Student: The target is a probable replicative DNA helicase from Mycobacteriales.

Target sequence: MTSDLSDETPQSDVEDYSATLDIEAQMLCSLLWTPTGRVASVMKDLTPEDFYQPVHAALFEVIAGLIAAGEPHSGAYVLMTLQRDGRTSGHIGKQMVTTLTQLMTIGVPSGALEHYAAAVLTQAYRRGFRTAAKSLAEAAESLPEDQLYEHMCSIGRERRAASQRLQAIRERRAP

Starting binder: SEDEELYREFMRQVRDEELFREFMRALRNDPRFRRFARKIREAKTPREALNYLLMAILLFKILR

Structure prediction before any mutation:
């Protein structure tokens, strides 16, 4: 199976535009075009786990590695890294190359990186509460009565930590 | 400078004259590269154009 540019080529420019509705894609696109000197504030508050789509988490991890190593992290250099590491083949590798190509052909985002990063973290924060609610419901069915309160408190501490990360990134993007 | 690094890397990728000719033909005529050709043409800075060019030659080599 080829992961080539033609997946998007039969479509009009409107199809390029429609890909911009994915906030994770917009954030990664912005990151790919943001110079290394301007990424530090965002990189310290985001982790691969904040991305819902596994391919986005994997691409973020590659970008973060390049930034940490002081190497260029633009789309061409990410692709070179995938090739060098033997990560352009197989189902996952082809998905990463295809996704990276799509991100780069969205275009250069006009918005600030911090805006997109806050949006990604907001979605991850809301998703974390859905997970917490499911965990509590399952605990109600399966945990001994004397362990329920501690389970709830443990979830609460994790959710407070997530809230603090979101607050931090929002405060840094203010004017 | 990043522009100079991108240019050097692109030139390294196209050292083979036959490969360069095949790549330029694909960039002009192959539907798989239509979006890259457009982005290169519409680029506002050399850095933007060189990023798209370098990525295009890398993908061309992968897809051959």

Tutor: All structures and binding changes here are computed predictions, not measurements.

Student: What happens when the first mutant changes the binder's Leu6 to Arg and Tyr52 to Thr?

Tutor: It is predicted to bind far more weakly, with no reliable placement on the target. Leu6 originally touches target Tyr77, while Tyr52 lies against target Trp33 and Met104 and hydrogen-bonds to the latter's backbone. Threonine is probably too short to do that, though either replacement could be responsible. The starting design remains the incumbent, our best so far.

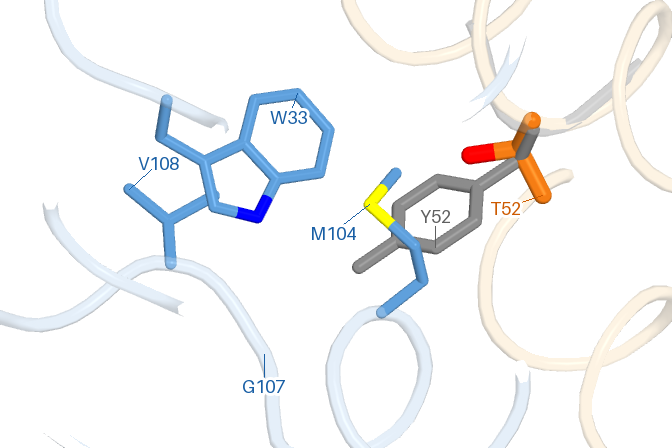
Tyr52 to Thr, overlaid on the earlier pose, with the old side chain gray, the new orange, and target Trp33, Met104, Gly107 and Val108 blue. Dashes in these pictures mark polar contacts in a single prediction; a bond that most other predictions lack is treated as absent in the text.

Student: What about Arg34 to Lys with Leu58 to Ala?

Tutor: Predicted binding is much weaker, again without a dependable pose. Arg34 has no lasting target contact, but Leu58 rests on the target's Leu79 and Met80, so lost hydrophobic packing is the likelier cause.

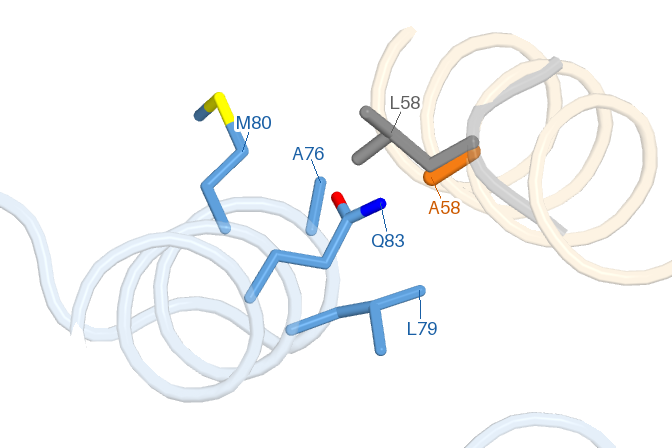
Leu58 to Ala, overlaid on the earlier pose, near target Ala76, Leu79, Met80 and Gln83.

Student: And Arg35 to Gln with Glu48 to Asn?

Tutor: This mutant is predicted to bind about as tightly as the incumbent, which stays. Position 35 loses its salt bridge to target Asp16 but still touches Thr105; position 48 loses target Val108 but keeps Trp33. Neither charge appears essential.

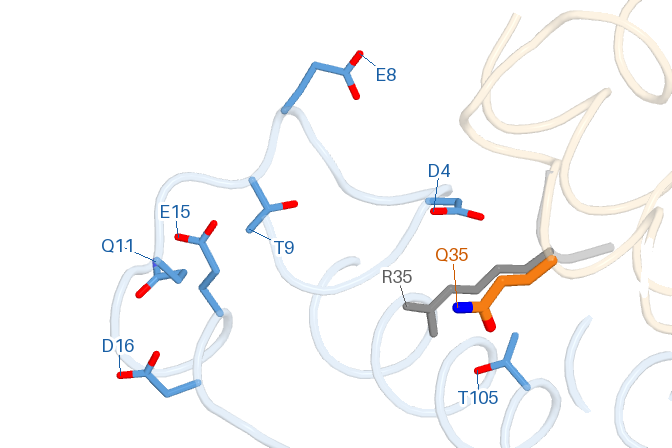
Arg35 to Gln, with target residues including Glu15, Asp16 and Thr105.

Student: What does Arg32 to Lys do alone?

Tutor: It weakens predicted binding and is dropped. Neither side chain steadily touches the target, so the contacts don't explain this.

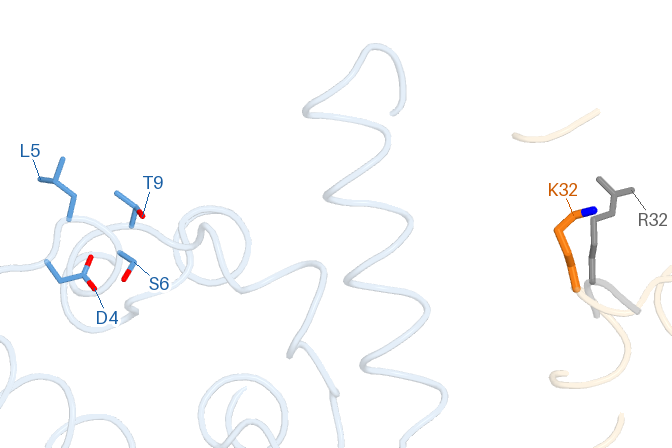
Arg32 to Lys, with target Asp4, Leu5, Ser6 and Thr9.

Student: How about Lys39 to Arg?

Tutor: The mutant is predicted to bind more tightly and becomes the incumbent. Here in the binder's third helix, lysine simply leans on target Thr105. Arginine hydrogen-bonds to the backbone of target Thr105 and Ile106 and meets Gly107 in the adjoining loop. Its broad guanidinium group offers several donors, which probably suits backbone carbonyls at a helix end. Binder Leu6 meanwhile loses touch with target Tyr77.

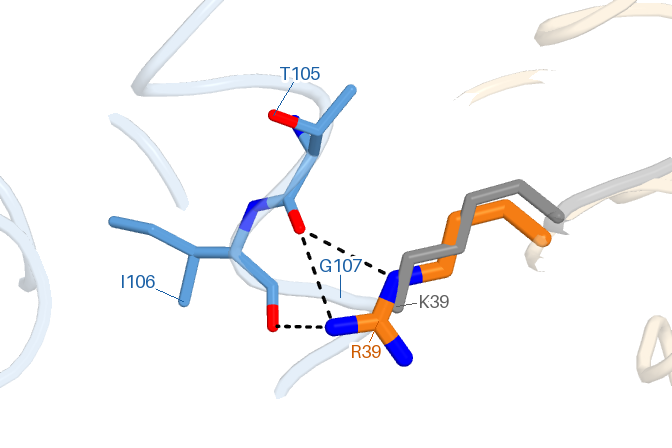
Lys39 to Arg beside target Thr105, Ile106 and Gly107.

Student: From there, what about Arg35 to Gln with Phe36 to His?

Tutor: That pair is predicted to bind far more weakly. Position 35 loses its salt bridge, here to target Glu15. Phe36 covers target Thr101 and Thr105, whereas the smaller, more polar histidine only grazes Thr101. Since Gln35 is tolerated in an earlier mutant, suspicion falls on His36, although contacts elsewhere shift too.

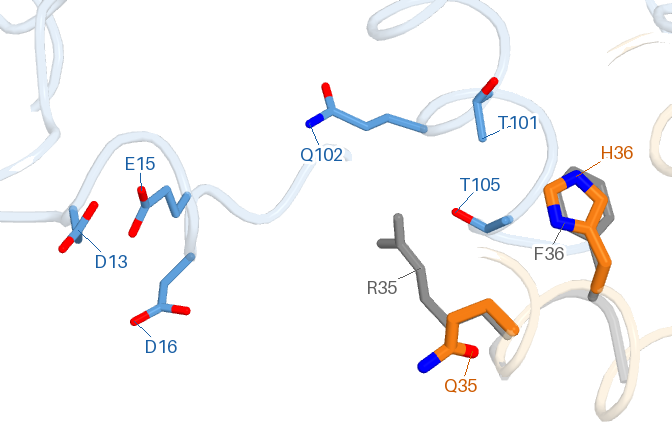
Arg35 to Gln and Phe36 to His, with target Glu15, Asp16, Thr101 and Thr105.

Student: And Met55 to Leu with Ile62 to Thr?

Tutor: Binding is expected to be much weaker. In the binder's fourth helix, Met55 reaches target Ala76, Leu79, Leu100 and Met104; leucine misses Leu100. Ile62 sits against target Leu79, Gln83 and Thr88, while threonine offers just a hydrogen bond to Gln83. Both replacements reduce nonpolar contact, which may explain the loss.

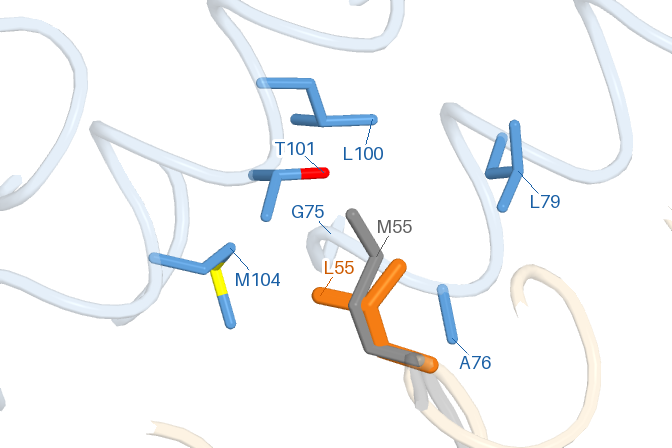
Met55 to Leu among target Ala76, Leu79, Leu100 and Met104.

Student: What comes of Glu48 to Phe with Tyr52 to Glu?

Tutor: Far weaker predicted binding, and no trustworthy pose. In the incumbent, Glu48 touches target Val108, and Tyr52 lies on target Trp33 and Met104. A charged glutamate seems a poor substitute for a ring against those hydrophobic side chains.

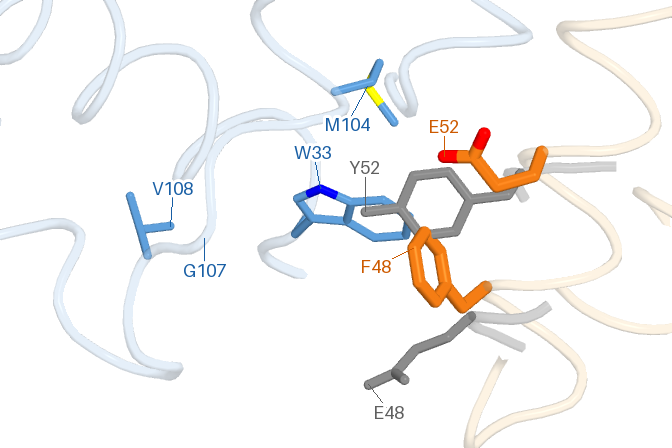
Tyr52 to Glu and Glu48 to Phe, with target Trp33, Met104, Gly107 and Val108.

Student: Suppose Tyr52 to Glu comes with Glu48 to Ala instead?

Tutor: This too is predicted to bind far more weakly, and its placement is uncertain. A large and a small residue at 48 give the same outcome, pointing toward the shared Glu52, though that replacement is never tested alone.

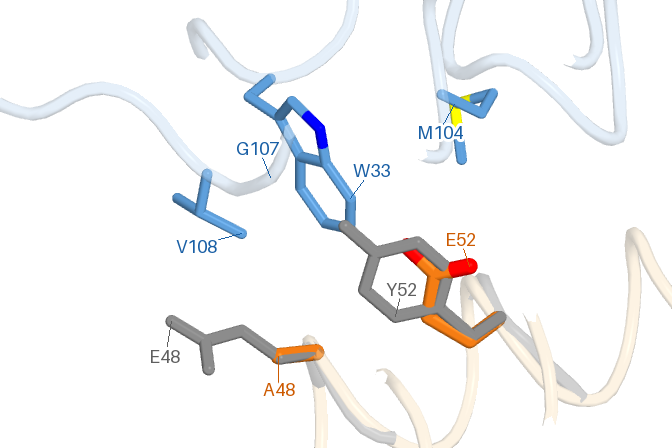
Tyr52 to Glu and Glu48 to Ala, overlaid on the earlier pose, near target Trp33, Met104 and Val108.

Student: What about Arg35 to Tyr with Phe36 to Thr?

Tutor: Modelled binding weakens sharply. Tyr35 still touches target Thr105 but lacks the salt bridge to Glu15, and Thr36 makes no persistent target contact. This again suggests that the phenyl ring is needed to span the target's Thr101 and Thr105.

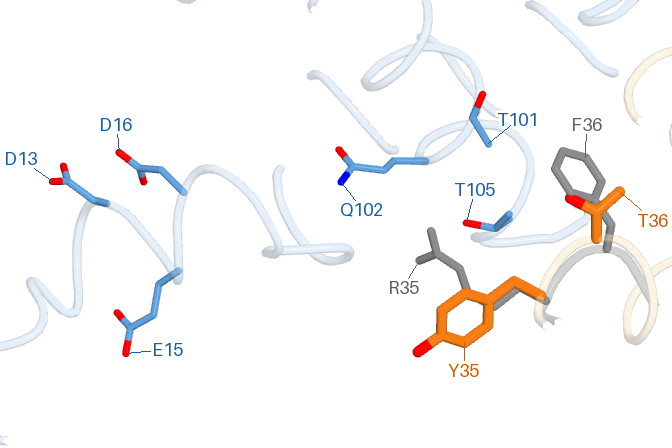
Arg35 to Tyr and Phe36 to Thr, with target Glu15, Asp16, Thr101 and Thr105.

Student: And Met55 to Phe with Ile62 to Leu?

Tutor: This one is predicted to bind more tightly, so both replacements join Arg39 in the incumbent. Phe55 keeps methionine's partners and adds target Gly75 and Thr101, plausibly filling the hydrophobic patch better. Leu62 keeps target Thr88 and trades Leu79 and Gln83 for Val97. Binder Phe36 also gains target Met104, while binder Tyr52 loses its hydrogen bond. Neither replacement can take sole credit.

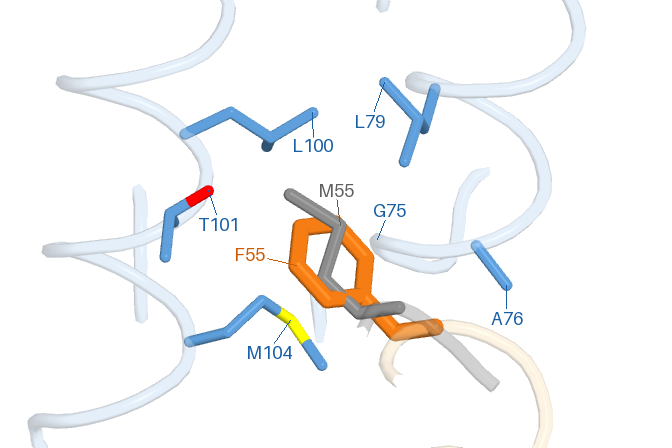
Met55 to Phe among target Gly75, Ala76, Leu79, Leu100, Thr101 and Met104.

Student: What follows from Arg39 to Lys with Phe55 to Val?

Tutor: The mutant is predicted to bind more weakly. Lysine gives up the backbone hydrogen bonds, and the short valine misses target Gly75, Leu100 and Thr101. The earlier single replacement at 39 suggests lysine carries some of the cost. New contacts from the binder's first helix to target Tyr77 apparently don't compensate.

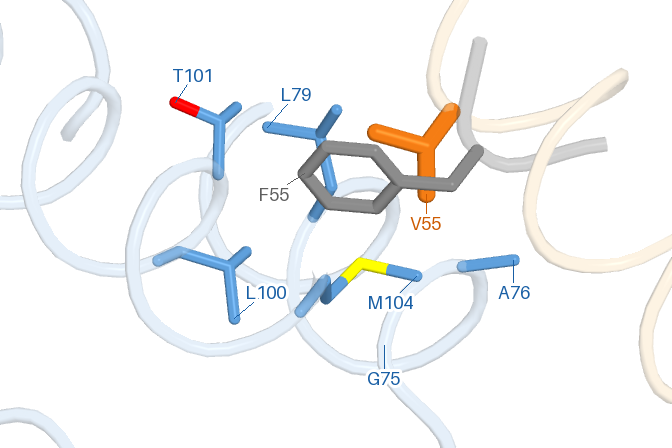
Phe55 to Val among target Gly75, Ala76, Leu79, Leu100, Thr101 and Met104.

Student: How does Asn29 to Glu with Asn51 to Glu fare?

Tutor: Predicted binding is tighter, making this the incumbent. Position 29, in the binder's second helix, has no stable target contact before or after. Glu51, like asparagine, touches target Trp33 and hydrogen-bonds to Ser74. A carboxylate might accept that bond more strongly, but the unchanged contacts leave the cause open.

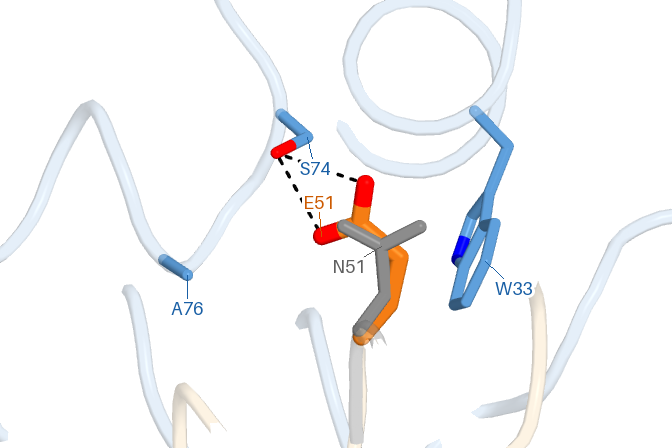
Asn51 to Glu beside target Trp33, Ser74 and Ala76.

Student: What about Glu5 to Arg?

Tutor: Expected binding hardly changes, so Glu5 stays. From the binder's first helix, glutamate only brushes target Tyr77, while arginine settles against Pro72 and Tyr77. Extra contact here seems to add little.

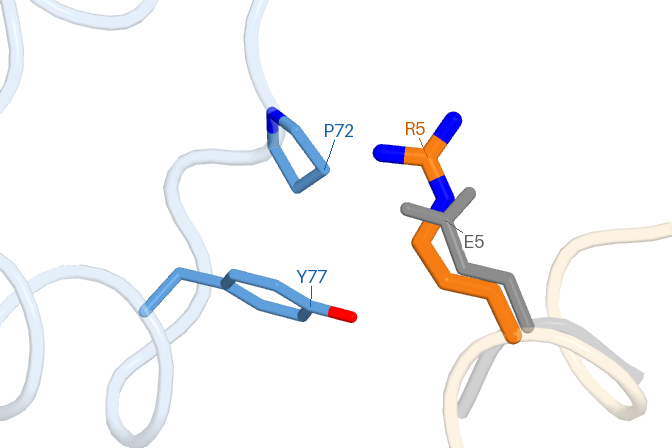
Glu5 to Arg beside target Pro72 and Tyr77.

Student: And Arg35 to His?

Tutor: It is predicted to bind about equally well and isn't kept. Histidine retains the contact with target Thr105 but loses the salt bridge, now to Asp16, suggesting that this bridge is dispensable.

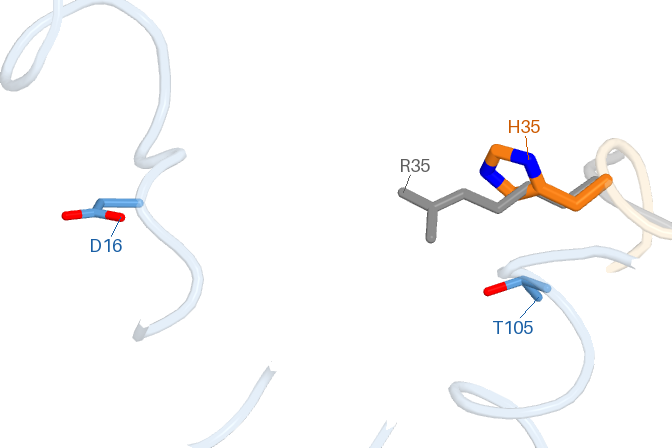
Arg35 to His beside target Asp16 and Thr105.

Student: What does Leu58 to Lys do?

Tutor: The mutant is predicted to bind more weakly. Leucine nestles against target Ala76, Leu79 and Met80, and lysine keeps only Met80. Its charge probably fits poorly on this nonpolar surface.

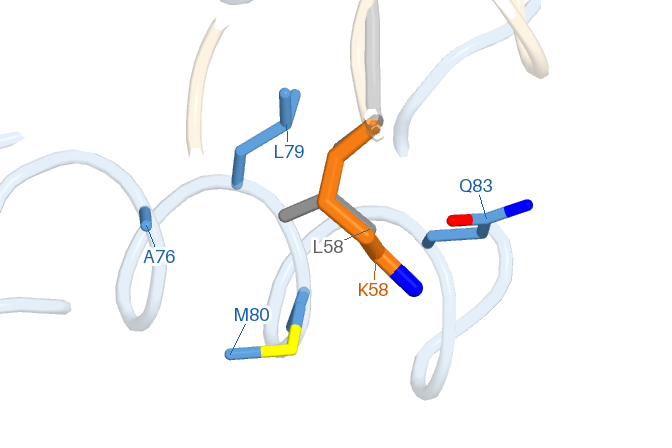
Leu58 to Lys near target Ala76, Leu79, Met80 and Gln83.

Student: And Arg35 to Glu?

Tutor: Predicted binding is essentially unchanged, and the incumbent stands. The salt bridge to target Asp16 goes, while contact with Thr105 remains. Even reversing the charge is tolerated, perhaps because water screens the interaction.

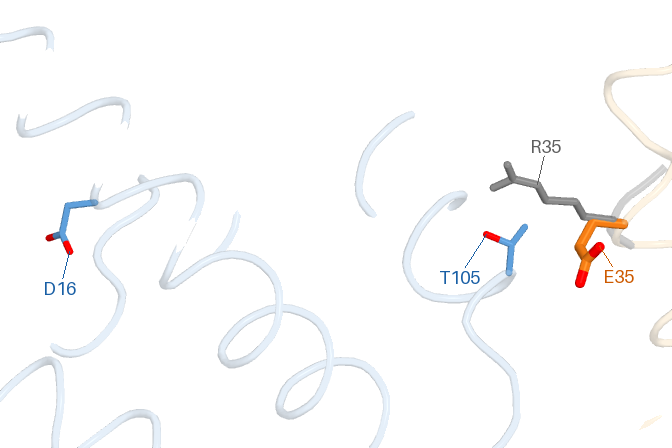
Arg35 to Glu beside target Asp16 and Thr105.

Student: Which design is best overall?

Tutor: The one carrying Asn29 to Glu, Lys39 to Arg, Asn51 to Glu, Met55 to Phe and Ile62 to Leu. It is predicted to bind far more tightly than the start, with a confidently modelled interface.

Its sequence: SEDEELYREFMRQVRDEELFREFMRALREDPRFRRFARRIREAKTPREALEYLLFAILLFKLLR

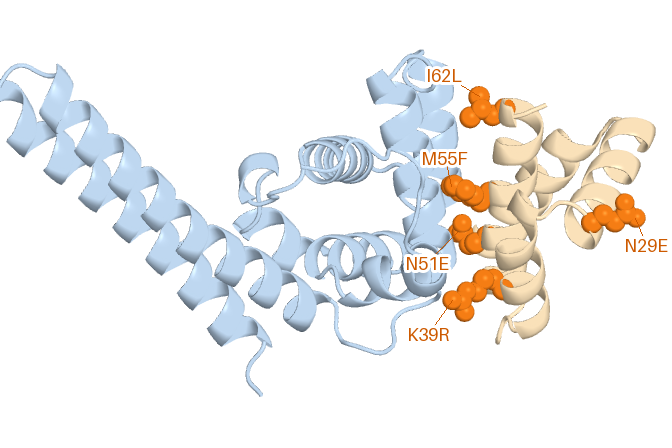
The final complex, with the target pale blue, the binder pale orange, and side chains that differ from the start as orange spheres.

Student: So what does this target want from a binder?

Tutor: The predictions favor substantial hydrophobic side chains along the binder's fourth helix: Tyr52 on target Trp33 and Met104, Leu58 on target Ala76, Leu79 and Met80, and Phe55 reaching target Leu100, paired with Leu62 by target Thr88 and Val97. In the third helix, they favor Phe36 across the target's threonines and Arg39 bonding to its backbone, the only gain traced to a single replacement. Glu51, bonding to target Ser74, is favored together with binder Glu29.

Binder position 35 accepts varied side chains, and added contact at 5 brings no clear benefit. The predictions argue against a positive charge at 58, lysine at 32 or 39 and, mostly from paired replacements, smaller or more polar residues at 36, 52, 55, 58 and 62.